Scientist: The starting design is a nanobody against a type II toxin-antitoxin system RelE/ParE family toxin from unclassified Parabacteroides.

The target is: MEERRIIWLPRAIEDVEEHCAFLAEVNEKRAEELFNLFFSVTDILISHPYIGAKESFLLDFSACYRYLVVWNNYKIIYEVTKEVIFIHTVWDCRKNPLEITVL

The nanobody is: QVQLVESGGGLVQVGGSLRLSCVVSGSNAISPYMGWYRQAPGKRREMVADIVSPSDINYAGSVKGRFTISRDNAKKTSYLQMNNVKPEDTGVYYCRLGIRRPYWGQGTQVTVSS

Backbone model:
């Protein structure tokens, strides 16, 4: 049985770094929990690639984008292809959703 | 406030092995990215190995199959296992944490002798 690979794009890695560094200023243990959660939640996509909801603010793009939510604050925007699941960005839901971008 | 301290460098014979460690301290020192770079005298600093994400680990062609990068997030430590070392591996090895806000260690000398 052939499984898809998960590839975190550079923007998503930078987003994780930014979110975790910001939280670590207030609570380092919670930041470590958030860091680990981003990766454990996305590992679920290997076996359940379509579990995330469709992202309506990206419907103008040719690719179908979906998202998972972490701690009610973060959207993990991802794209499913035949062989790869691309993690495009990790968006803070408290920001304007029209500013969400993908590469 | 963020400090990266490399250790484990030193003199090693050709064909031998050496294990480098990089301990990260300080708040805000959390990133998916950890890397090892090296600089030989008169040359540019080059990437040796990095971990971009848990599933994305890369090696320079000159060390592939001989070196292994790993990390222990609970200990905030990155490791570089250097096996079958060659004279060309001589240089100062630097660890790196982060992409947009990179932090660097001060480096540890590795010298390969016959």
């Amino acid at each position: 049985m052939e499984e898809r690979r998960i590839i975190w794009l550079p923007r998503a890695i930078e987003d994780v770094e930014e979110h975790c560094a910001f939280l670590a200023e207030v609570n380092e243990k919670r930041a470590e929990e958030l860091f680990n959660l981003f990766f454990s939640v996305t590992d679920i996509l290997i076996s359940h690639p379509y579990i995330g909801a469709k992202e309506s603010f990206l419907l103008d793009f040719s690719a179908c984008y979906r998202y998972l939510v972490v701690w009610n604050n973060y959207k993990i925007i991802y794209e499913v292809t035949k062989e790869v699941i691309f993690i495009h960005t990790v968006w803070d839901c408290r920001k304007n959703p029209l500013e969400i971008t993908v590469l | 406030q963020v400090q990266l301290v490399e250790s484990g460098g030193g003199l090693v014979q050709v064909g031998g092995s050496l294990r480098l460690s990089c301990v990260v301290s300080g708040s805000n020192a959390i990133s998916p990215y950890m890397g090892w770079y090296r600089q030989a005298p008169g040359k540019r600093r080059e990437m040796v190995a990095d971990i971009v994400s848990p599933s994305d680990i890369n090696y320079a062609g000159s060390v592939k199959g001989r070196f292994t990068i790993s990390r222990d997030n609970a200990k905030k430590t990155s490791y570089l296992q250097m096996n079958n070392v060659k004279p060309e591996d001589t240089g100062v090895y630097y660890c790196r944490l982060g992409i947009r806000r990179p932090y660097w260690g001060q480096g540890t000398q590795v010298t390969v002798s016959s």

How does it sit?

Colleague: Mostly against the target's helices. In CDR1, binder I30 rests on target C20, A31, E32 and F35, while binder P32 meets target I13, V16, E17, F35 and F39. Target E17 takes hydrogen bonds from binder S31 and the CDR3 backbone at I99 and R100. CDR2 reaches the target strand carrying I6 and W8. Numbering is sequential along each chain, with no antibody scheme. All structures and effects here come from comparing computed predictions, not from measurements.

Scientist: Does V52S in the binder's CDR2 make the association less stable?

Colleague: No, predicted stability is about the same. Valine leans on target I13, whereas serine only grazes W8, I13 and F39. Elsewhere, a hydrogen bond to the target backbone forms at I6 and disappears at E25, perhaps an even trade. Valine stays.

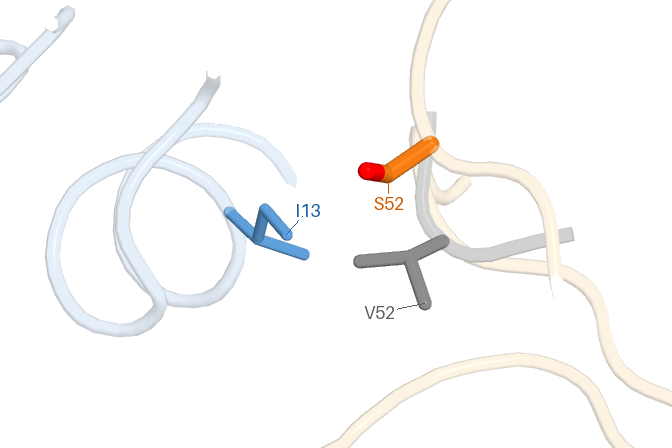
V52S beside target I13, with the old side chain gray, the new one orange and target residues blue. Each close-up shows one of several predicted models, with close polar atoms joined by dashes; some don't hold up in repeat predictions, and the text doesn't count them.

Scientist: What happens to binding in the I30N variant?

Colleague: It likely goes down sharply. Isoleucine covers the largely nonpolar patch around target C20, A31 and F35, and with asparagine the binder cannot be placed reliably. Burying a polar amide there probably costs hydration without offering good partners.

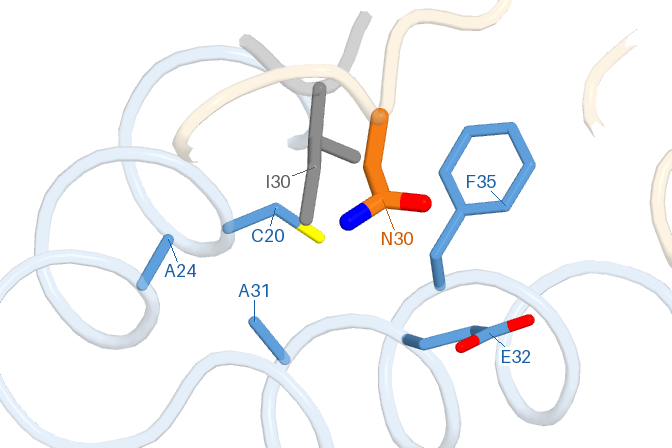
I30N with target C20, A24, A31, E32 and F35.

Scientist: Were the binder to carry P32E, how would it fare against the working design?

Colleague: Likely far worse. Proline nestles among target I13, V16, F35 and F39, and the variant has no dependable pose. Glutamate would bring negative charge into greasy surroundings beside target E17, a plausible double penalty.

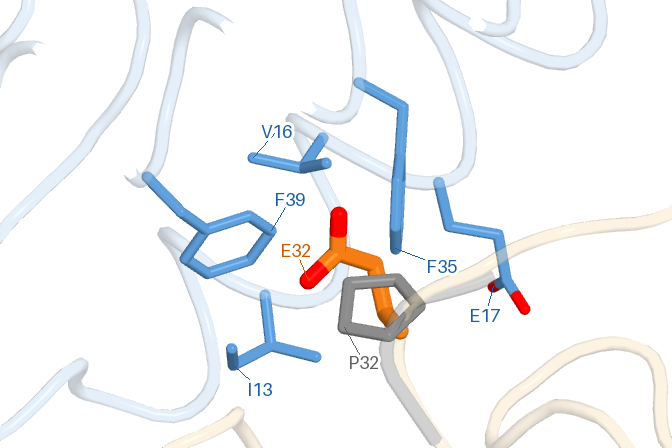
P32E laid onto the earlier design's pose, with target I13, V16, E17, F35 and F39.

Scientist: Tighter or looser binding after R101A in CDR3?

Colleague: Looser, by prediction. Arginine only brushes target E17, yet alanine leaves the placement uncertain, so direct contacts don't explain it. Positive charge may help near this acidic helix.

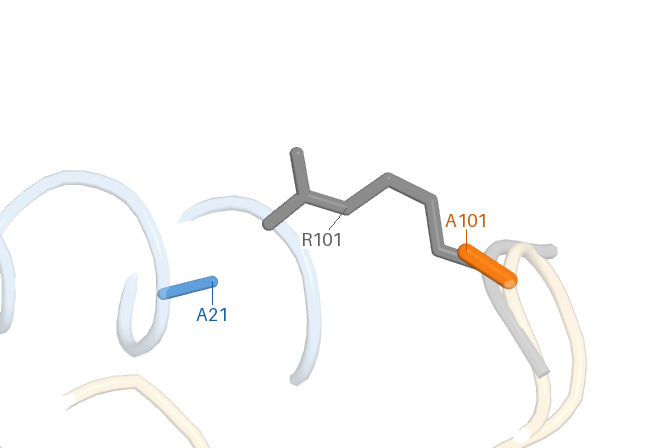
R101A with target A21.

Scientist: Does I99H, also in CDR3, make the association less stable?

Colleague: No, it becomes more stable in the prediction. Histidine keeps isoleucine's contact with target I13 and its backbone bond to E17, then adds packing against P10 and E14 and a hydrogen bond to E14. Its polar ring may suit this partly acidic surface, though CDR2 contacts also rearrange. H99 enters the working design.

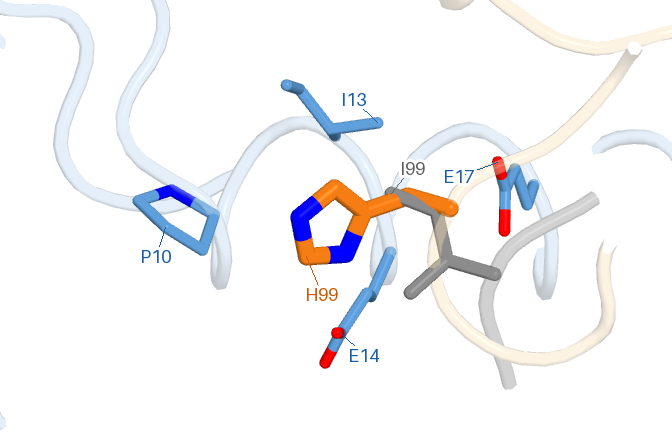
I99H with target P10, I13, E14 and E17.

Scientist: What happens to binding if we now add P32L?

Colleague: It likely drops a long way. Proline's seat between target I13, V16, F35 and F39 gives way to an unresolved pose. Leucine is hydrophobic too, so the difficulty may be its bulk, or the loss of proline's backbone restraint, in this design.

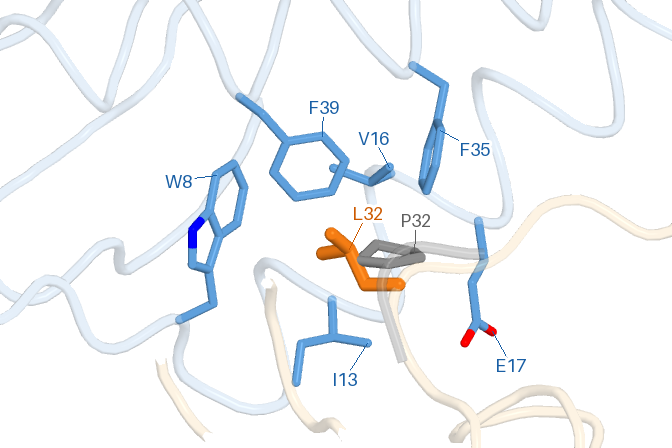
P32L with target W8, I13, V16, E17, F35 and F39.

Scientist: Were the binder to carry I30F, how would it compare?

Colleague: Likely on par with the working design. Phenylalanine retains isoleucine's partners and extends to target A24 and E28. The patch apparently has room for an aromatic ring, but wider coverage brings no clear gain, so I30 stays.

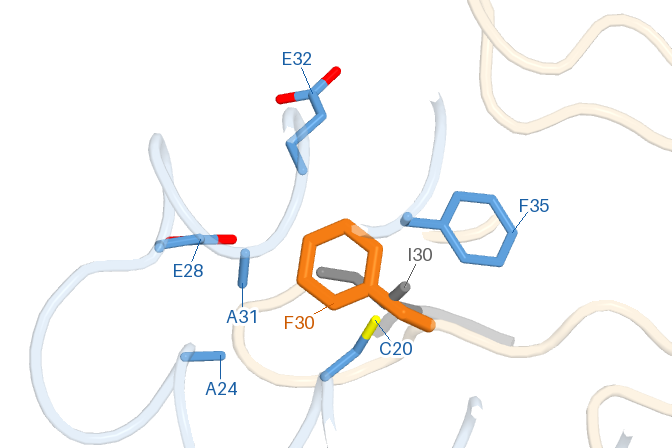
I30F with target C20, A24, E28, A31, E32 and F35.

Scientist: Tighter or looser after Y33H in CDR1?

Colleague: Looser, as modelled. Tyrosine skims target I13 and E17, and histidine only I13. Hydrogen bonds also vanish from binder D56, H99 and R100 to target W8, E14 and E17, respectively, despite some gains elsewhere. Tyrosine may support the neighbouring loops.

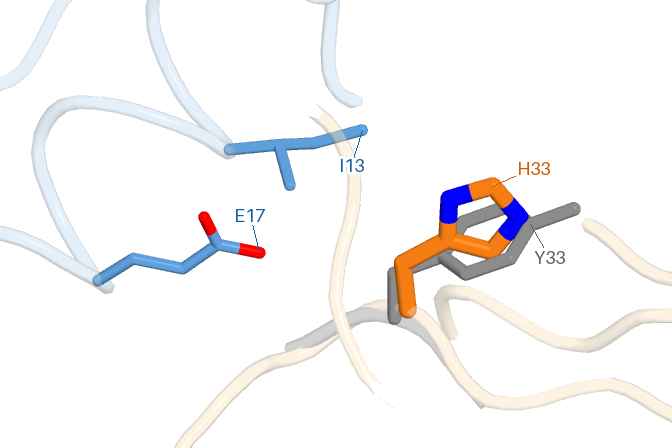
Y33H with target I13 and E17.

Scientist: Does I30E make the association less stable?

Colleague: Yes, it is predicted to be much less stable. No trustworthy pose replaces isoleucine's fit against target C20, A31 and F35. A carboxylate probably suits neither that nonpolar floor nor target E28 and E32 at its edge.

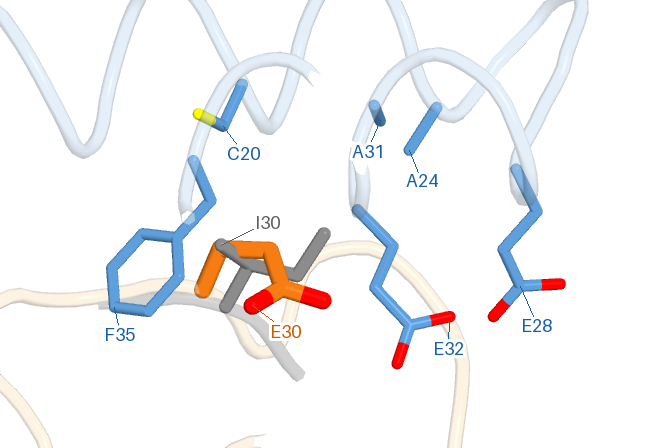
I30E with target C20, A24, E28, A31, E32 and F35.

Scientist: What happens to binding with I30F, P54I and H99V together?

Colleague: It likely goes up. Binder F30 again reaches target A24 and E28. In CDR2, I54 lightly meets target D43, where proline had no consistent partner. V99 keeps target I13 and the backbone bond to E17 but gives up histidine's contacts with P10 and E14. Since I30F alone makes little difference and the other swaps aren't isolated, the credit belongs to the set. All three carry forward.

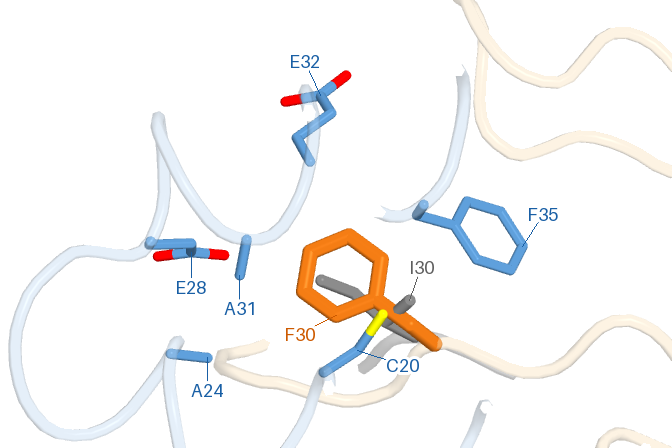
I30F with target C20, A24, E28, A31, E32 and F35.

Scientist: Were CDR3 to carry R100H, how would the binder fare?

Colleague: Likely worse than the working design. Histidine preserves the contact with target E14 and the backbone bond to E17, but loses arginine's salt bridge to E18. Being shorter and mostly uncharged, it is presumably a poorer match for these glutamates.

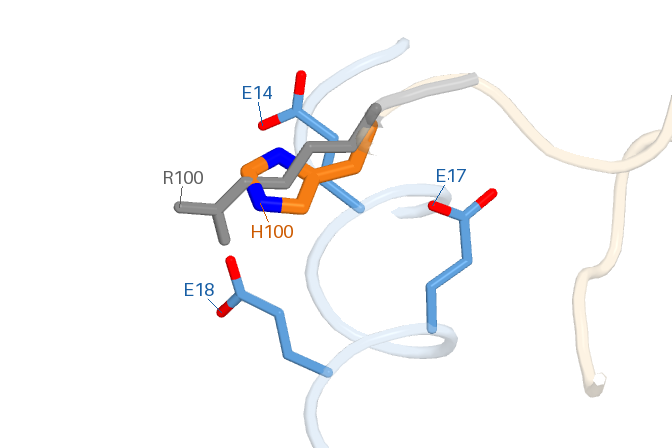
R100H with target E14, E17 and E18.

Scientist: Tighter or looser after S31L in CDR1?

Colleague: Much looser, by prediction. Serine lies against target E17 and hydrogen-bonds to it, while the leucine variant finds no convincing placement. Losing the hydroxyl and crowding the site could both contribute.

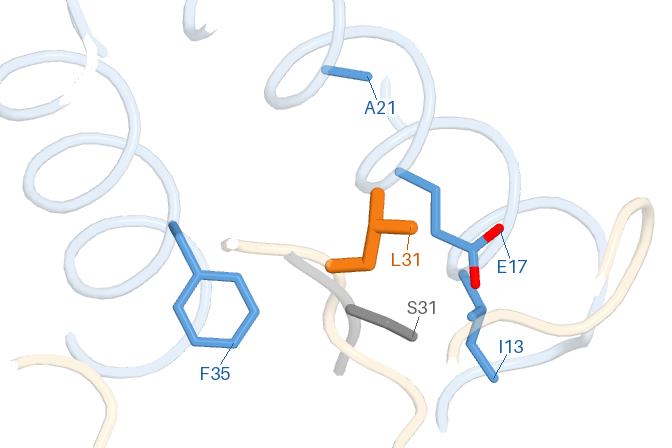
S31L with target I13, E17, A21 and F35.

Scientist: Does F30G destabilize the association?

Colleague: Yes, computed stability falls greatly. Glycine removes the ring covering target C20, A24, A31 and F35, and the pose becomes uncertain. It may also loosen the loop, but together with asparagine and glutamate it suggests this position needs hydrophobic bulk.

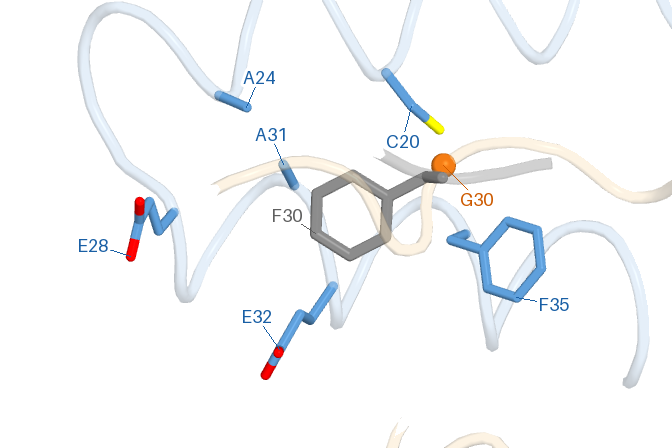
F30G with target C20, A24, E28, A31, E32 and F35.

Scientist: What happens to binding with P32L in the present working design?

Colleague: It likely goes up. Proline here touches target I13, V16 and F39; leucine leaves I13 and adds W8 and F35, a fitting aromatic setting for a greasy side chain. Binder S53 and N73 gain hydrogen bonds to target T42 and N36, though binder D56 loses its bond to target W8. The same swap does badly before I30F, P54I and H99V, so that set may position the loops to accommodate it. L32 is kept.

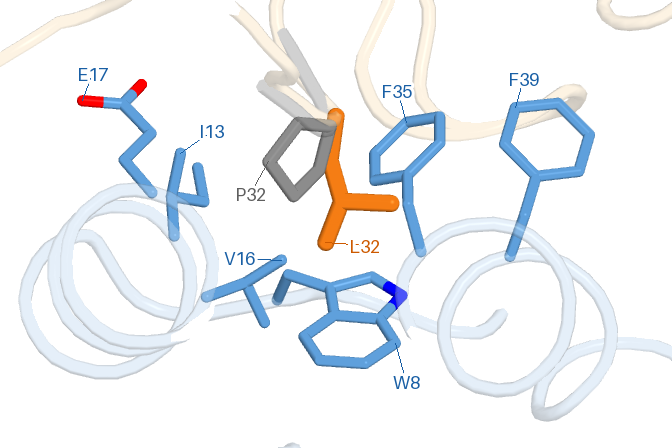
P32L with target W8, I13, V16, E17, F35 and F39.

Scientist: Were the binder to carry G26R, N28R and D56V, how would it fare?

Colleague: Likely on par with the working design. In CDR1, R28 keeps asparagine's contact with target A24 and adds a salt bridge to E28, while binder S27 loses its contact there. Binder R26 and V56 have no lasting partners, where glycine grazed target E28 and aspartate the target strand. Gains and losses may cancel, and none of these swaps is kept.

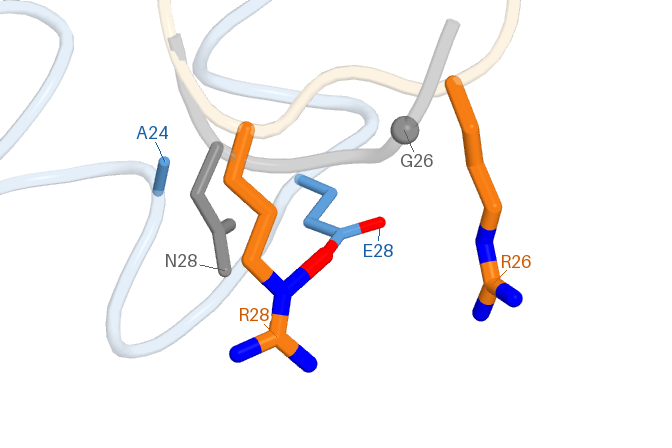
N28R and G26R with target A24 and E28.

Scientist: Tighter or looser after G98N in CDR3?

Colleague: Far looser, as predicted. Glycine makes only glancing contact with target E17, and asparagine leaves no reliable pose to inspect. A side chain here might crowd that glutamate or distort the adjacent binder backbone that bonds to it.

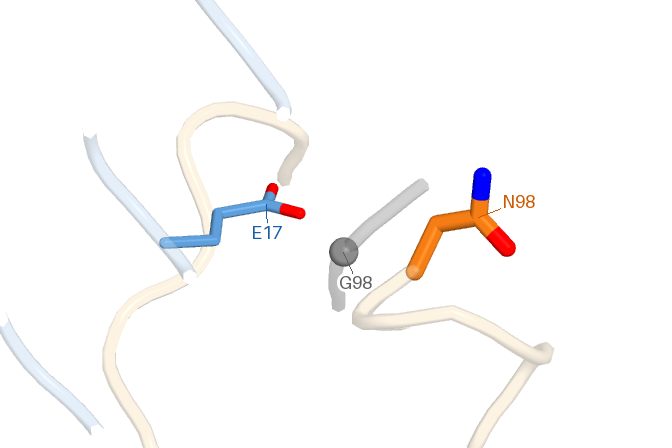
G98N with target E17.

Scientist: Do N28Y, L32W and D56M together make the association less stable?

Colleague: Yes, the modelled association is less stable, and the binder shifts. Its W32 meets target E32, F35 and N36, abandoning leucine's contacts with W8, V16 and F39. Binder M56 settles against target W8 and F39, beyond aspartate's light touch on the strand, while Y28 loses asparagine's hold on target A24. Tryptophan may be too large for leucine's seat, but no swap can be blamed alone.

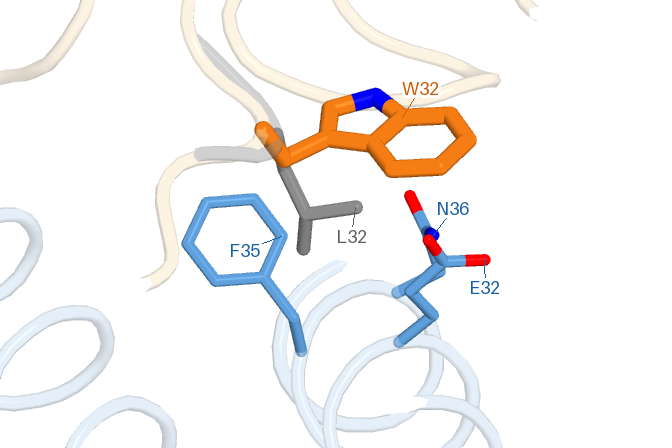
L32W with target E32, F35 and N36, the old binder laid onto the new pose.

Scientist: Which design comes out best overall?

Colleague: The one carrying I30F, P32L, P54I and I99V relative to the start: QVQLVESGGGLVQVGGSLRLSCVVSGSNAFSLYMGWYRQAPGKRREMVADIVSISDINYAGSVKGRFTISRDNAKKTSYLQMNNVKPEDTGVYYCRLGVRRPYWGQGTQVTVSS

It is predicted to bind far better than the starting design, with a confidently modelled interface.

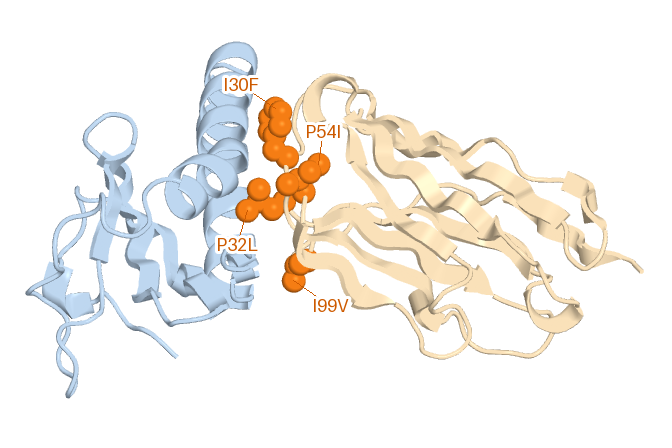
The whole final complex, target pale blue and binder pale orange, with side chains that differ from the start as orange spheres.

Scientist: So what does this target want from a binder?

Colleague: The predictions favor hydrophobic CDR1 side chains on its helices. Binder position 30 takes isoleucine or phenylalanine against target C20, A31 and F35. Position 32 takes proline or leucine near target V16 and F39, with leucine favored only in the design carrying F30, I54 and V99. In the final complex, binder I54 and framework R71 and N73 also gather around target F39.

Along the acidic helix, they favor small residues at binder 31 and 98, with S31 and the backbone of 99 and 100 bonding to target E17. Position 99 accepts several side chains that cover target I13. Binder R100 and R101 supply complementary charge, and Y33 is worth retaining despite its light contact.

They disfavor asparagine, glutamate or glycine at binder 30, glutamate at 32, extra bulk at 31 or 98, and removing either CDR3 arginine. Added contacts alone don't ensure better predicted binding, and a swap's effect can reverse once other positions change.